# A nanobody against a DUF357 domain-containing protein

The target is a DUF357 domain-containing protein.

Target sequence: MNQRERIEKDLTMFEERLEKIDLSRASKIVFIAVAMAKQYHSDAKYYLEKKDYFTAFGCINYAHGLLDAHLKIKNKKEKKKKG

Starting nanobody, numbered sequentially rather than by an antibody scheme: EVQLVESGGGLVQPGGSLRLSCAASGRTDEIGNMAWFRQAPGQEREFVAGILLSVDLTLYADSVRGRFTNSRDNSKNTLYLQMNSLRAEDTAVYYCAAQKPGSRIDLEDPSLYAYWGQGTLVTVSS

Here is the predicted structure of the unmutated complex.
């Protein structure tokens, strides 16, 4: 998988993950973190179009990281451990 | 090149209102998140309000929350700051600033902003 294809896959995965998040009852902190993640997703698309794959990859991975951190914290009470 | 031009500053009495404008021109596709900063004489530049451009979410400094409102007019590439219930401590030169897309989102850090306007003076006095 080349750099463009990897970034496109990560962009699509972010969109799919976002569709599963219910923000209607989200705390202010979660709402802001998801908004930041959406902004970085948009930035990744901008740099992918410019063929700046290094910057695009950084942006979309940061976007996923913001979702990961908040979702993992929310799920701590379910007695699951990071593997 | 990106250019930012502020306008709307002036003299106003305490309790009054002003609306600042920041008109963006040039390579506006290179404009990411935007913010207002202000600087009073002898003070460091202070964050006032910032906007996450693609999601249209505004964040405010605690000192202005509830009194100031950011908004945008995409048709004019213009960012507005509505300032209500003005106080003497709001007296400052107000600067519009913009990040490039992909910049670290820490809206309060002026070192993360690539583009700056020349500023517009707001004076609040009786």
């Amino acid at each position: 998988m080349n750099q463009r294809e990897r970034i496109e896959k990560d962009l699509t995965m972010f969109e799919e993950r976002l569709e599963k998040i219910d923000l209607s009852r989200a705390s202010k902190i979660v709402f802001i973190a998801v908004a930041m993640a959406k902004q970085y997703h948009s930035d990744a698309k901008y740099y992918l179009e410019k063929k700046d794959y290094f910057t695009a990859f950084g942006c979309i991975n940061y976007a996923h990281g913001l979702l990961d951190a908040h979702l993992k914290i929310k799920n701590k009470k379910e007695k699951k451990k990071k593997g | 090149e990106v250019q930012l031009v502020e306008s709307g500053g002036g003299l106003v009495q305490p309790g009054g209102s002003l609306r600042l404008s920041c008109a963006a021109s040039g390579r506006t596709d290179e404009i990411g998140n935007m913010a207002w900063f202000r600087q009073a004489p002898g003070q460091e530049r202070e964050f006032v309000a910032g906007i996450l451009l693609s999601v249209d979410l505004t964040l405010y400094a605690d000192s202005v929350r509830g009194r100031f409102t950011n908004s945008r007019d995409n048709s004019k590439n213009t960012l507005y700051l509505q300032m209500n219930s003005l106080r003497a401590e709001d007296t400052a030169v107000y600067y519009c600033a913009a990040q490039k897309p992909g910049s670290r989102i820490d809206l309060e850090d002026p070192s993360l902003y690539a583009y700056w306007g020349q500023g517009t003076l707001v004076t609040v006095s009786s």

All structures and binding outcomes here are computer predictions, not measurements.

## CDR2 at target Ala35 and Met36

Round 1 makes the change Leu52Tyr in the binder's CDR2 loop, where leucine rests against target Ala35 and Met36. Relative to the starting design, our first reference, it is predicted to be highly detrimental to binding. The variant cannot be placed reliably on the target. A rigid aromatic ring may fit this small nonpolar patch poorly.

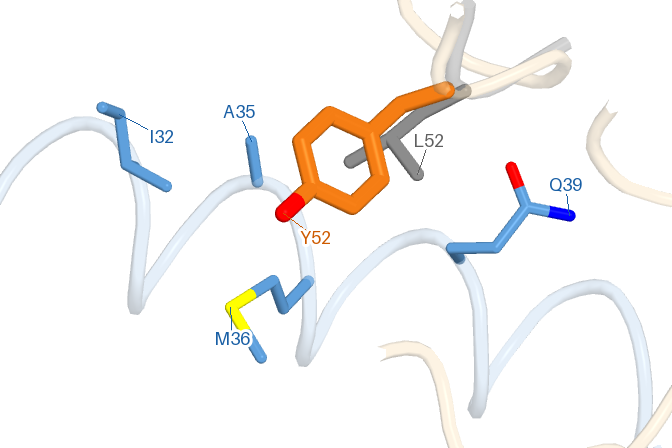
Leu52Tyr, with the old side chain gray, the new one orange, and target Ile32, Ala35, Met36 and Gln39 blue. Throughout, dashed lines are the polar contacts of just the one model drawn; only those that persist from model to model count as bonds in the text.

## CDR1 and the CDR3 glycine

Round 2 combines Asp29Arg and Asn33Gln in CDR1. Asp29 has a hydrogen bond to target Tyr46 and a salt bridge to target Lys50, while Asn33 lies against target Gln39. The pair does essentially nothing to predicted binding. Arg29 only grazes target Tyr46, as Gln33 does target Gln39. Binder Leu52 loses target Ala35, but binder Leu57 and Pro101 gain contact with target Ile32 and Asp43, respectively, which may offset the losses.

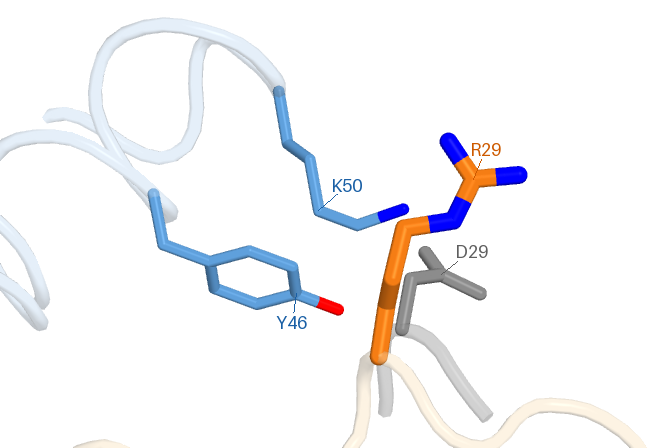
Asp29Arg beside target Tyr46 and Lys50.

Round 3 pairs Glu30Val with Gly102Asn. Glu30 just brushes target Tyr46, and the backbone of Gly102, in CDR3, hydrogen-bonds to target Asp43. In this binder, the changes severely impair modelled binding, leaving no dependable pose. The glycine's closer involvement makes it the likelier cause, though this round cannot separate the two.

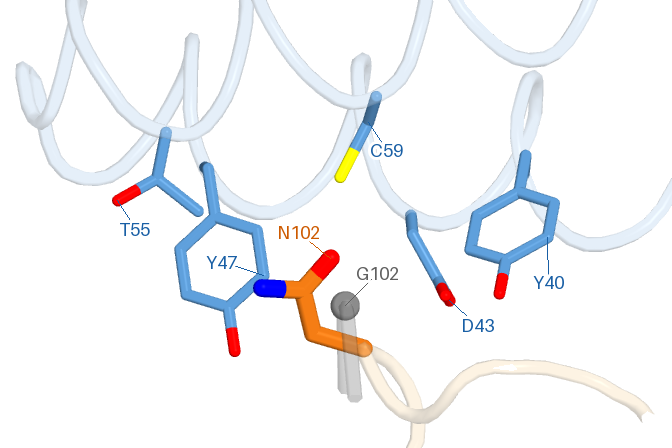
Gly102Asn among target Tyr40, Asp43, Tyr47, Thr55 and Cys59.

Round 4 tries Asp29Tyr, replacing the carboxylate that engages target Tyr46 and Lys50. The change is expected to be detrimental to binding relative to the reference. The new ring merely skims target Tyr46, and both polar interactions disappear. Unlike in round 2, nothing is gained elsewhere, which may explain the difference.

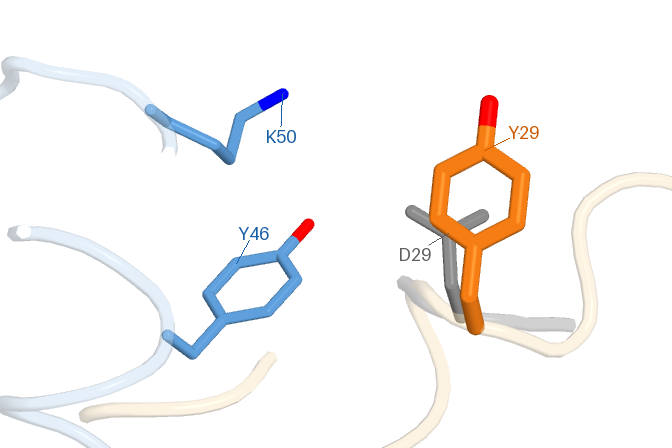
Asp29Tyr beside target Tyr46 and Lys50.

Round 5, Gly102Ala, adds a methyl group to the residue whose backbone bonds to target Asp43. Its predicted effect is to reduce binding. The bond survives and alanine meets target Tyr47, but binder Ser54 loses its hydrogen bond to target Ser42. Glycine permits backbone shapes that other residues find costly, so even a small side chain may disturb how the loop sits.

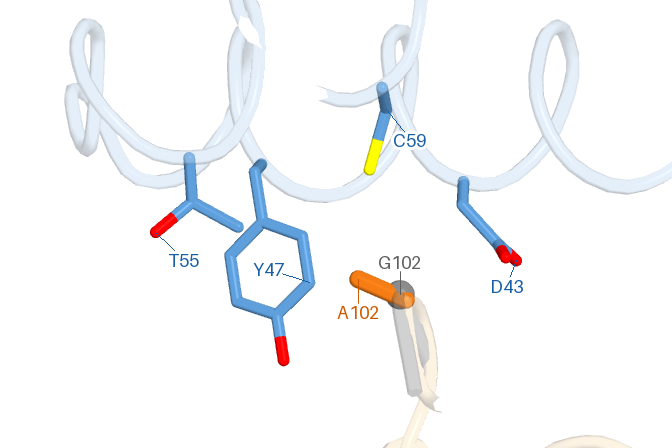
Gly102Ala among target Asp43, Tyr47, Thr55 and Cys59.

## CDR2 and CDR3 along the target helix

Round 6, Leu52Ala, trims the side chain that lies on target Ala35 and Met36. This greatly impairs computed binding, and no trustworthy complex emerges. Since the larger tyrosine also fares badly, the patch seems to need a nonpolar group of about leucine's size.

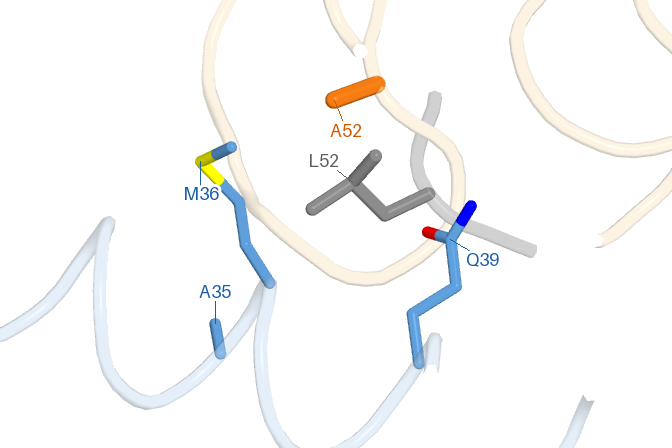
Leu52Ala facing target Ala35, Met36 and Gln39.

Round 7 combines Leu52Val, at the same patch, with Pro101Gly. Pro101 sits against target Tyr46 and Tyr47, and its backbone hydrogen-bonds to the latter. The pair is predicted to be very harmful to binding, with no reliable docking arrangement. Both changes remove nonpolar surface, and glycine may also loosen CDR3, so either could be responsible.

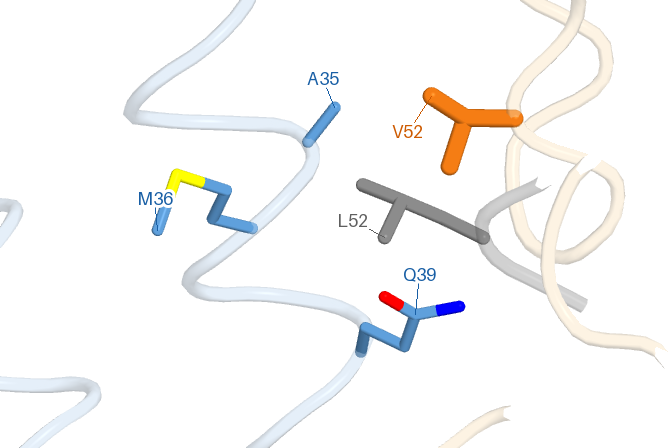
Leu52Val facing target Ala35, Met36 and Gln39.

Round 8 tests Gly102Ser at the backbone contact with target Asp43. The variant sharply reduces predicted binding, and its position on the target is uncertain. A small polar side chain thus fares worse than a methyl group, again suggesting a preference for glycine.

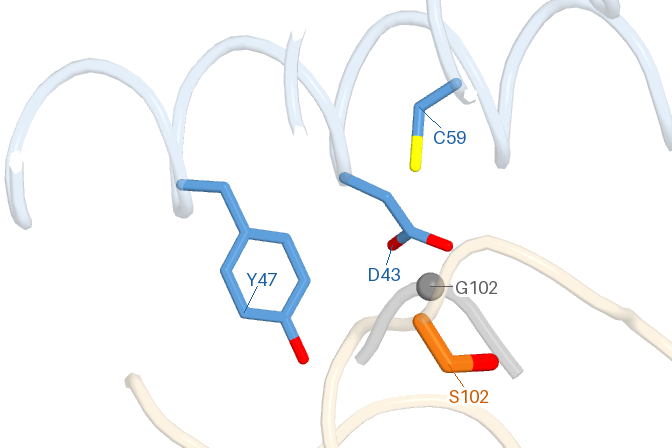
Gly102Ser near target Asp43, Tyr47 and Cys59.

Round 9 introduces Ile105Tyr in CDR3. Isoleucine nestles against target Met36, Gln39 and Tyr40, with a backbone hydrogen bond to that tyrosine. The change strongly impairs modelled binding, and no convincing pose remains. The longer, polar-tipped ring probably cannot reproduce the fit of a compact branched chain.

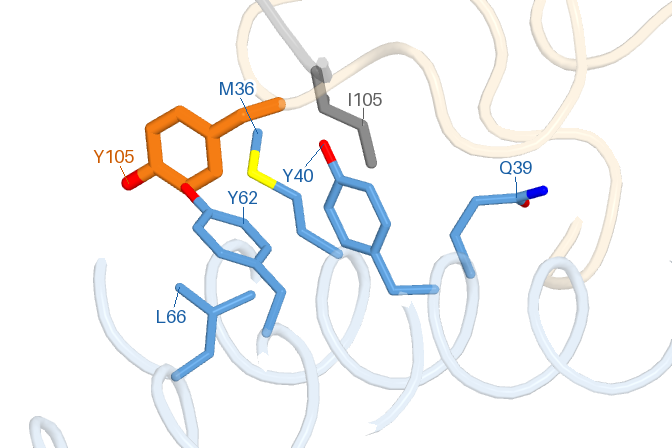
Ile105Tyr with target Met36, Gln39, Tyr40, Tyr62 and Leu66.

## Around target Gln39 and Tyr40

Round 10 makes Asp29Phe and Ser54Phe. Asp29 engages target Tyr46 and Lys50. Ser54 hydrogen-bonds to target Gln39 and Ser42 through its hydroxyl, and to that glutamine through its backbone too. The combination is expected to be highly detrimental to binding and yields no credible pose. Either ring might be responsible, since both replace polar partners with bulk.

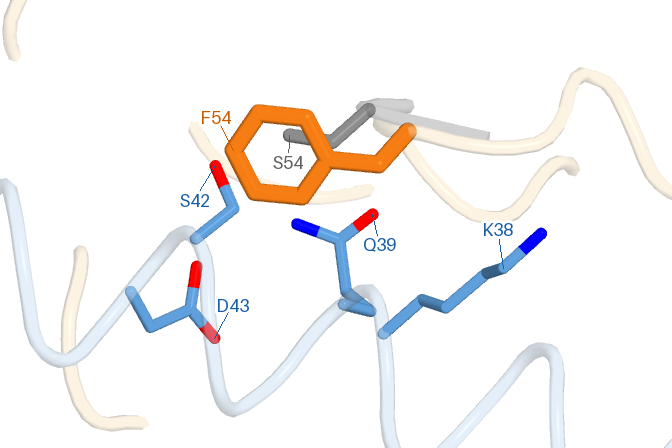
Ser54Phe, overlaid on the reference pose, with target Lys38, Gln39, Ser42 and Asp43.

Round 11 pairs Ser54Ala, which removes that same hydroxyl, with Ser103Thr, at a residue whose backbone bonds to target Tyr40. The predicted effect is to improve binding, and both changes carry forward into a new reference. Ala54 keeps the backbone bond to target Gln39 and now presses against it. Thr103 only grazes target Tyr40, while binder Pro101 gains contact with target Asp43. Closer packing may outweigh the lost hydrogen bonds, but neither change can be credited alone.

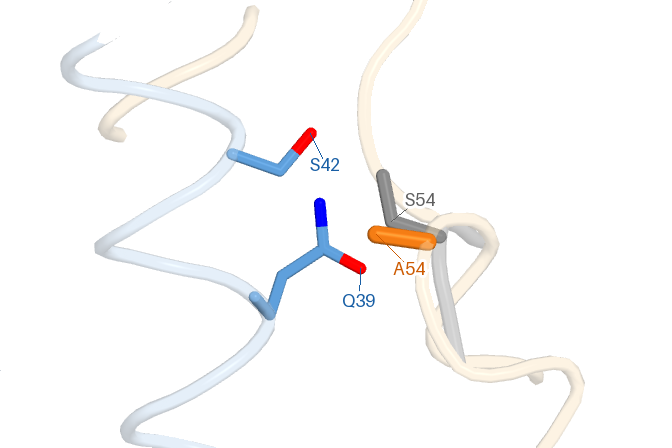
Ser54Ala beside target Gln39 and Ser42.

Round 12 combines Arg104Ala and Ile105Phe. Arg104 scarcely reaches target Tyr40, whereas Ile105 contacts target Met36, Gln39 and Tyr40. Introduced into the new reference, the pair greatly impairs predicted binding. Ala104 stays peripheral, and Phe105 loses target Gln39. Binder Thr103 gains a backbone bond to target Tyr40, but binder Asp29 loses its bond to target Tyr46. A poorly fitting ring would agree with round 9, although losing the arginine may matter too.

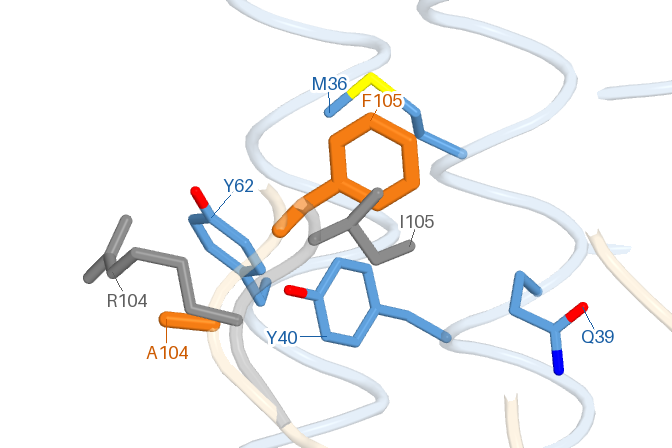
Ile105Phe and Arg104Ala with target Met36, Gln39, Tyr40 and Tyr62.

Round 13 brings Leu59Tyr, where leucine touches target Ile32, and Ile105Leu, over target Met36, Gln39 and Tyr40. Together they are predicted to be very damaging to binding. Both new residues keep the old partners, and the only loss is the packing of binder Asp29 against target Tyr46. These contacts do not explain so large a drop.

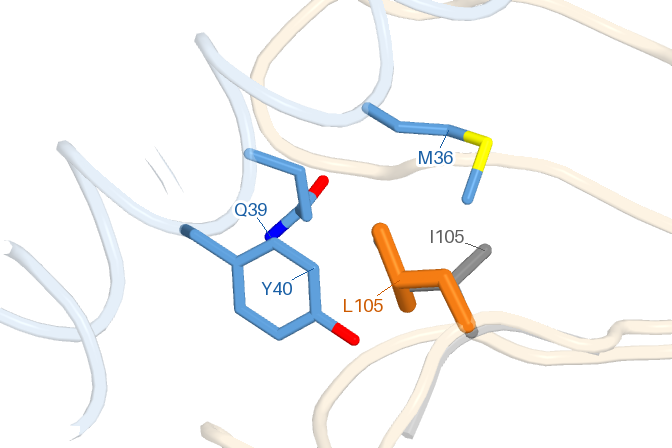
Ile105Leu against target Met36, Gln39 and Tyr40.

## Target Ser42, Asp43 and their surroundings

Round 14 makes Pro101Arg. In the reference, proline lies against target Asp43, Tyr46 and Tyr47, with a backbone bond to the last. The variant greatly improves predicted binding and becomes the reference. Arg101 retains all those contacts, adding a salt bridge to target Asp43 and a hydrogen bond to target Ser42. Target Gln39 also trades contact with binder Asn33 for a backbone bond from binder Gly32. Arginine's aliphatic stem probably takes over proline's packing while its positive tip satisfies the nearby polar groups.

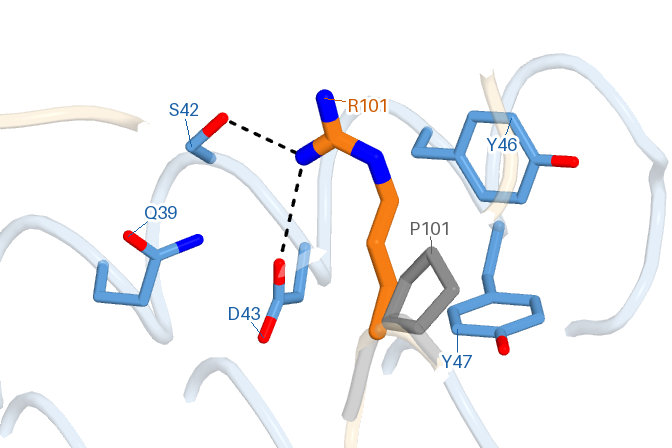
Pro101Arg among target Gln39, Ser42, Asp43, Tyr46 and Tyr47.

Round 15 tries Ala54Pro, where alanine both touches target Gln39 and bonds to it through the backbone. In this binder, the change severely impairs computed binding. Proline contacts target Gln39 and Ser42, but the backbone bond vanishes, as do those from binder Gly32 and Leu53, and binder Leu52 leaves target Met36. New contacts from binder Asn33 to target Gln39 and binder Leu57 to target Ile32 do not compensate. Proline lacks a backbone NH, which plausibly unravels the network around the glutamine.

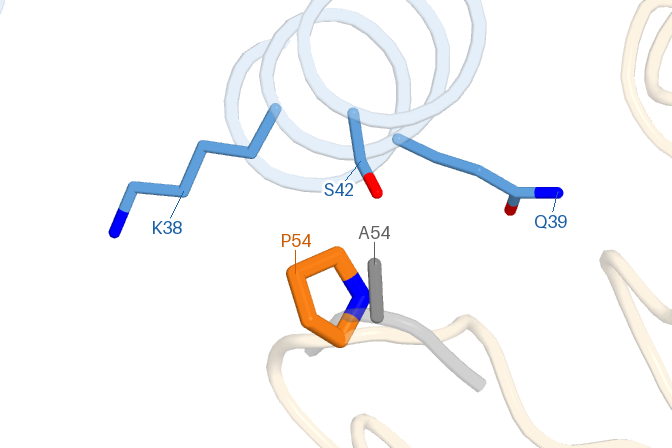
Ala54Pro beside target Lys38, Gln39 and Ser42.

Round 16 combines Leu52Ile, over target Ala35 and Met36, with Gly102Asn, at the backbone bond to target Asp43. The pair is expected to be detrimental to binding. Both positions keep their contacts, with Ile52 adding target Gln39 and Asn102 adding target Tyr47, Thr55 and Cys59. However, binder Asp29 loses its salt bridge and binder Gly32 its backbone bond. Accommodating the new side chains may displace CDR1.

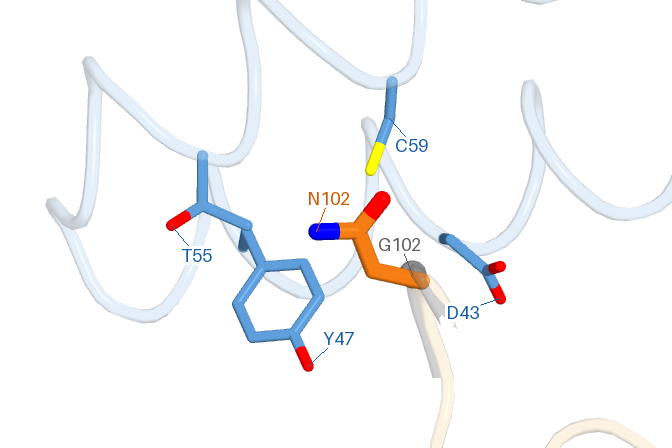
Gly102Asn among target Asp43, Tyr47, Thr55 and Cys59.

Round 17 pairs Leu52Met with Ile105Glu, replacing residues that together cover target Ala35, Met36, Gln39 and Tyr40. The modelled effect is to reduce binding. Met52 keeps leucine's partners and gains target Gln39, which Glu105 loses. Placing a carboxylate against methionine and an aromatic ring is probably costly, though the two changes cannot be disentangled.

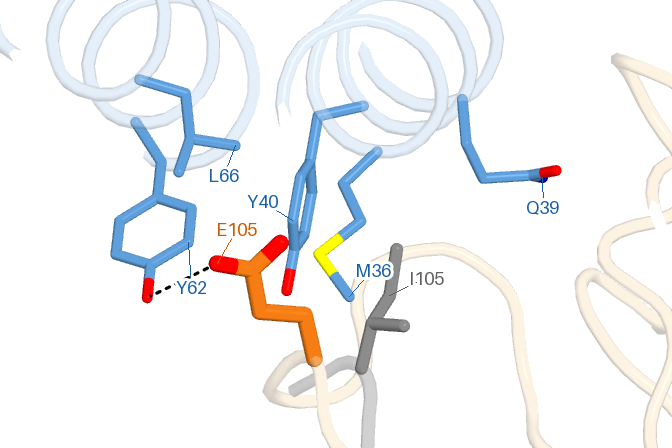
Ile105Glu with target Met36, Gln39, Tyr40, Tyr62 and Leu66.

## The whole interface

The best design is the round 14 variant, carrying Ser54Ala, Pro101Arg and Ser103Thr. Its interface is modelled with confidence, and its predicted binding is far better than the starting design's.

Final sequence: EVQLVESGGGLVQPGGSLRLSCAASGRTDEIGNMAWFRQAPGQEREFVAGILLAVDLTLYADSVRGRFTNSRDNSKNTLYLQMNSLRAEDTAVYYCAAQKRGTRIDLEDPSLYAYWGQGTLVTVSS

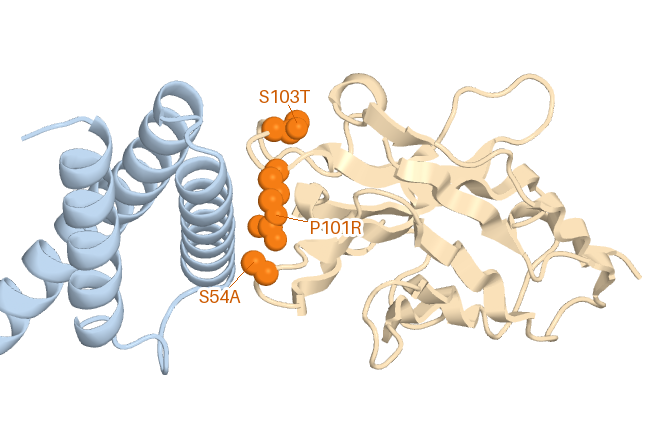
The final complex, with the target pale blue, the binder pale orange and the changed side chains as orange spheres.

The predictions favor a binder that covers the target's helical face with closely fitting side chains. The clearest gain comes from arginine at binder position 101, which pairs with target Asp43 and Ser42 while lying against target Tyr46 and Tyr47. Around target Met36, they favor medium-sized aliphatic residues, specifically binder Leu52 and Ile105. Binder position 54 does best when small and able to offer a backbone bond to target Gln39, with alanine supported only alongside binder Thr103. Position 102 favors glycine, and binder Asp29 appears useful against target Tyr46 and Lys50, though not indispensable.

The predictions argue against tyrosine or alanine at binder position 52, aromatic rings at 105, proline at 54 and added side chains at 102. An extra contact seems worth little if it disturbs the backbone hydrogen bonds around target Gln39.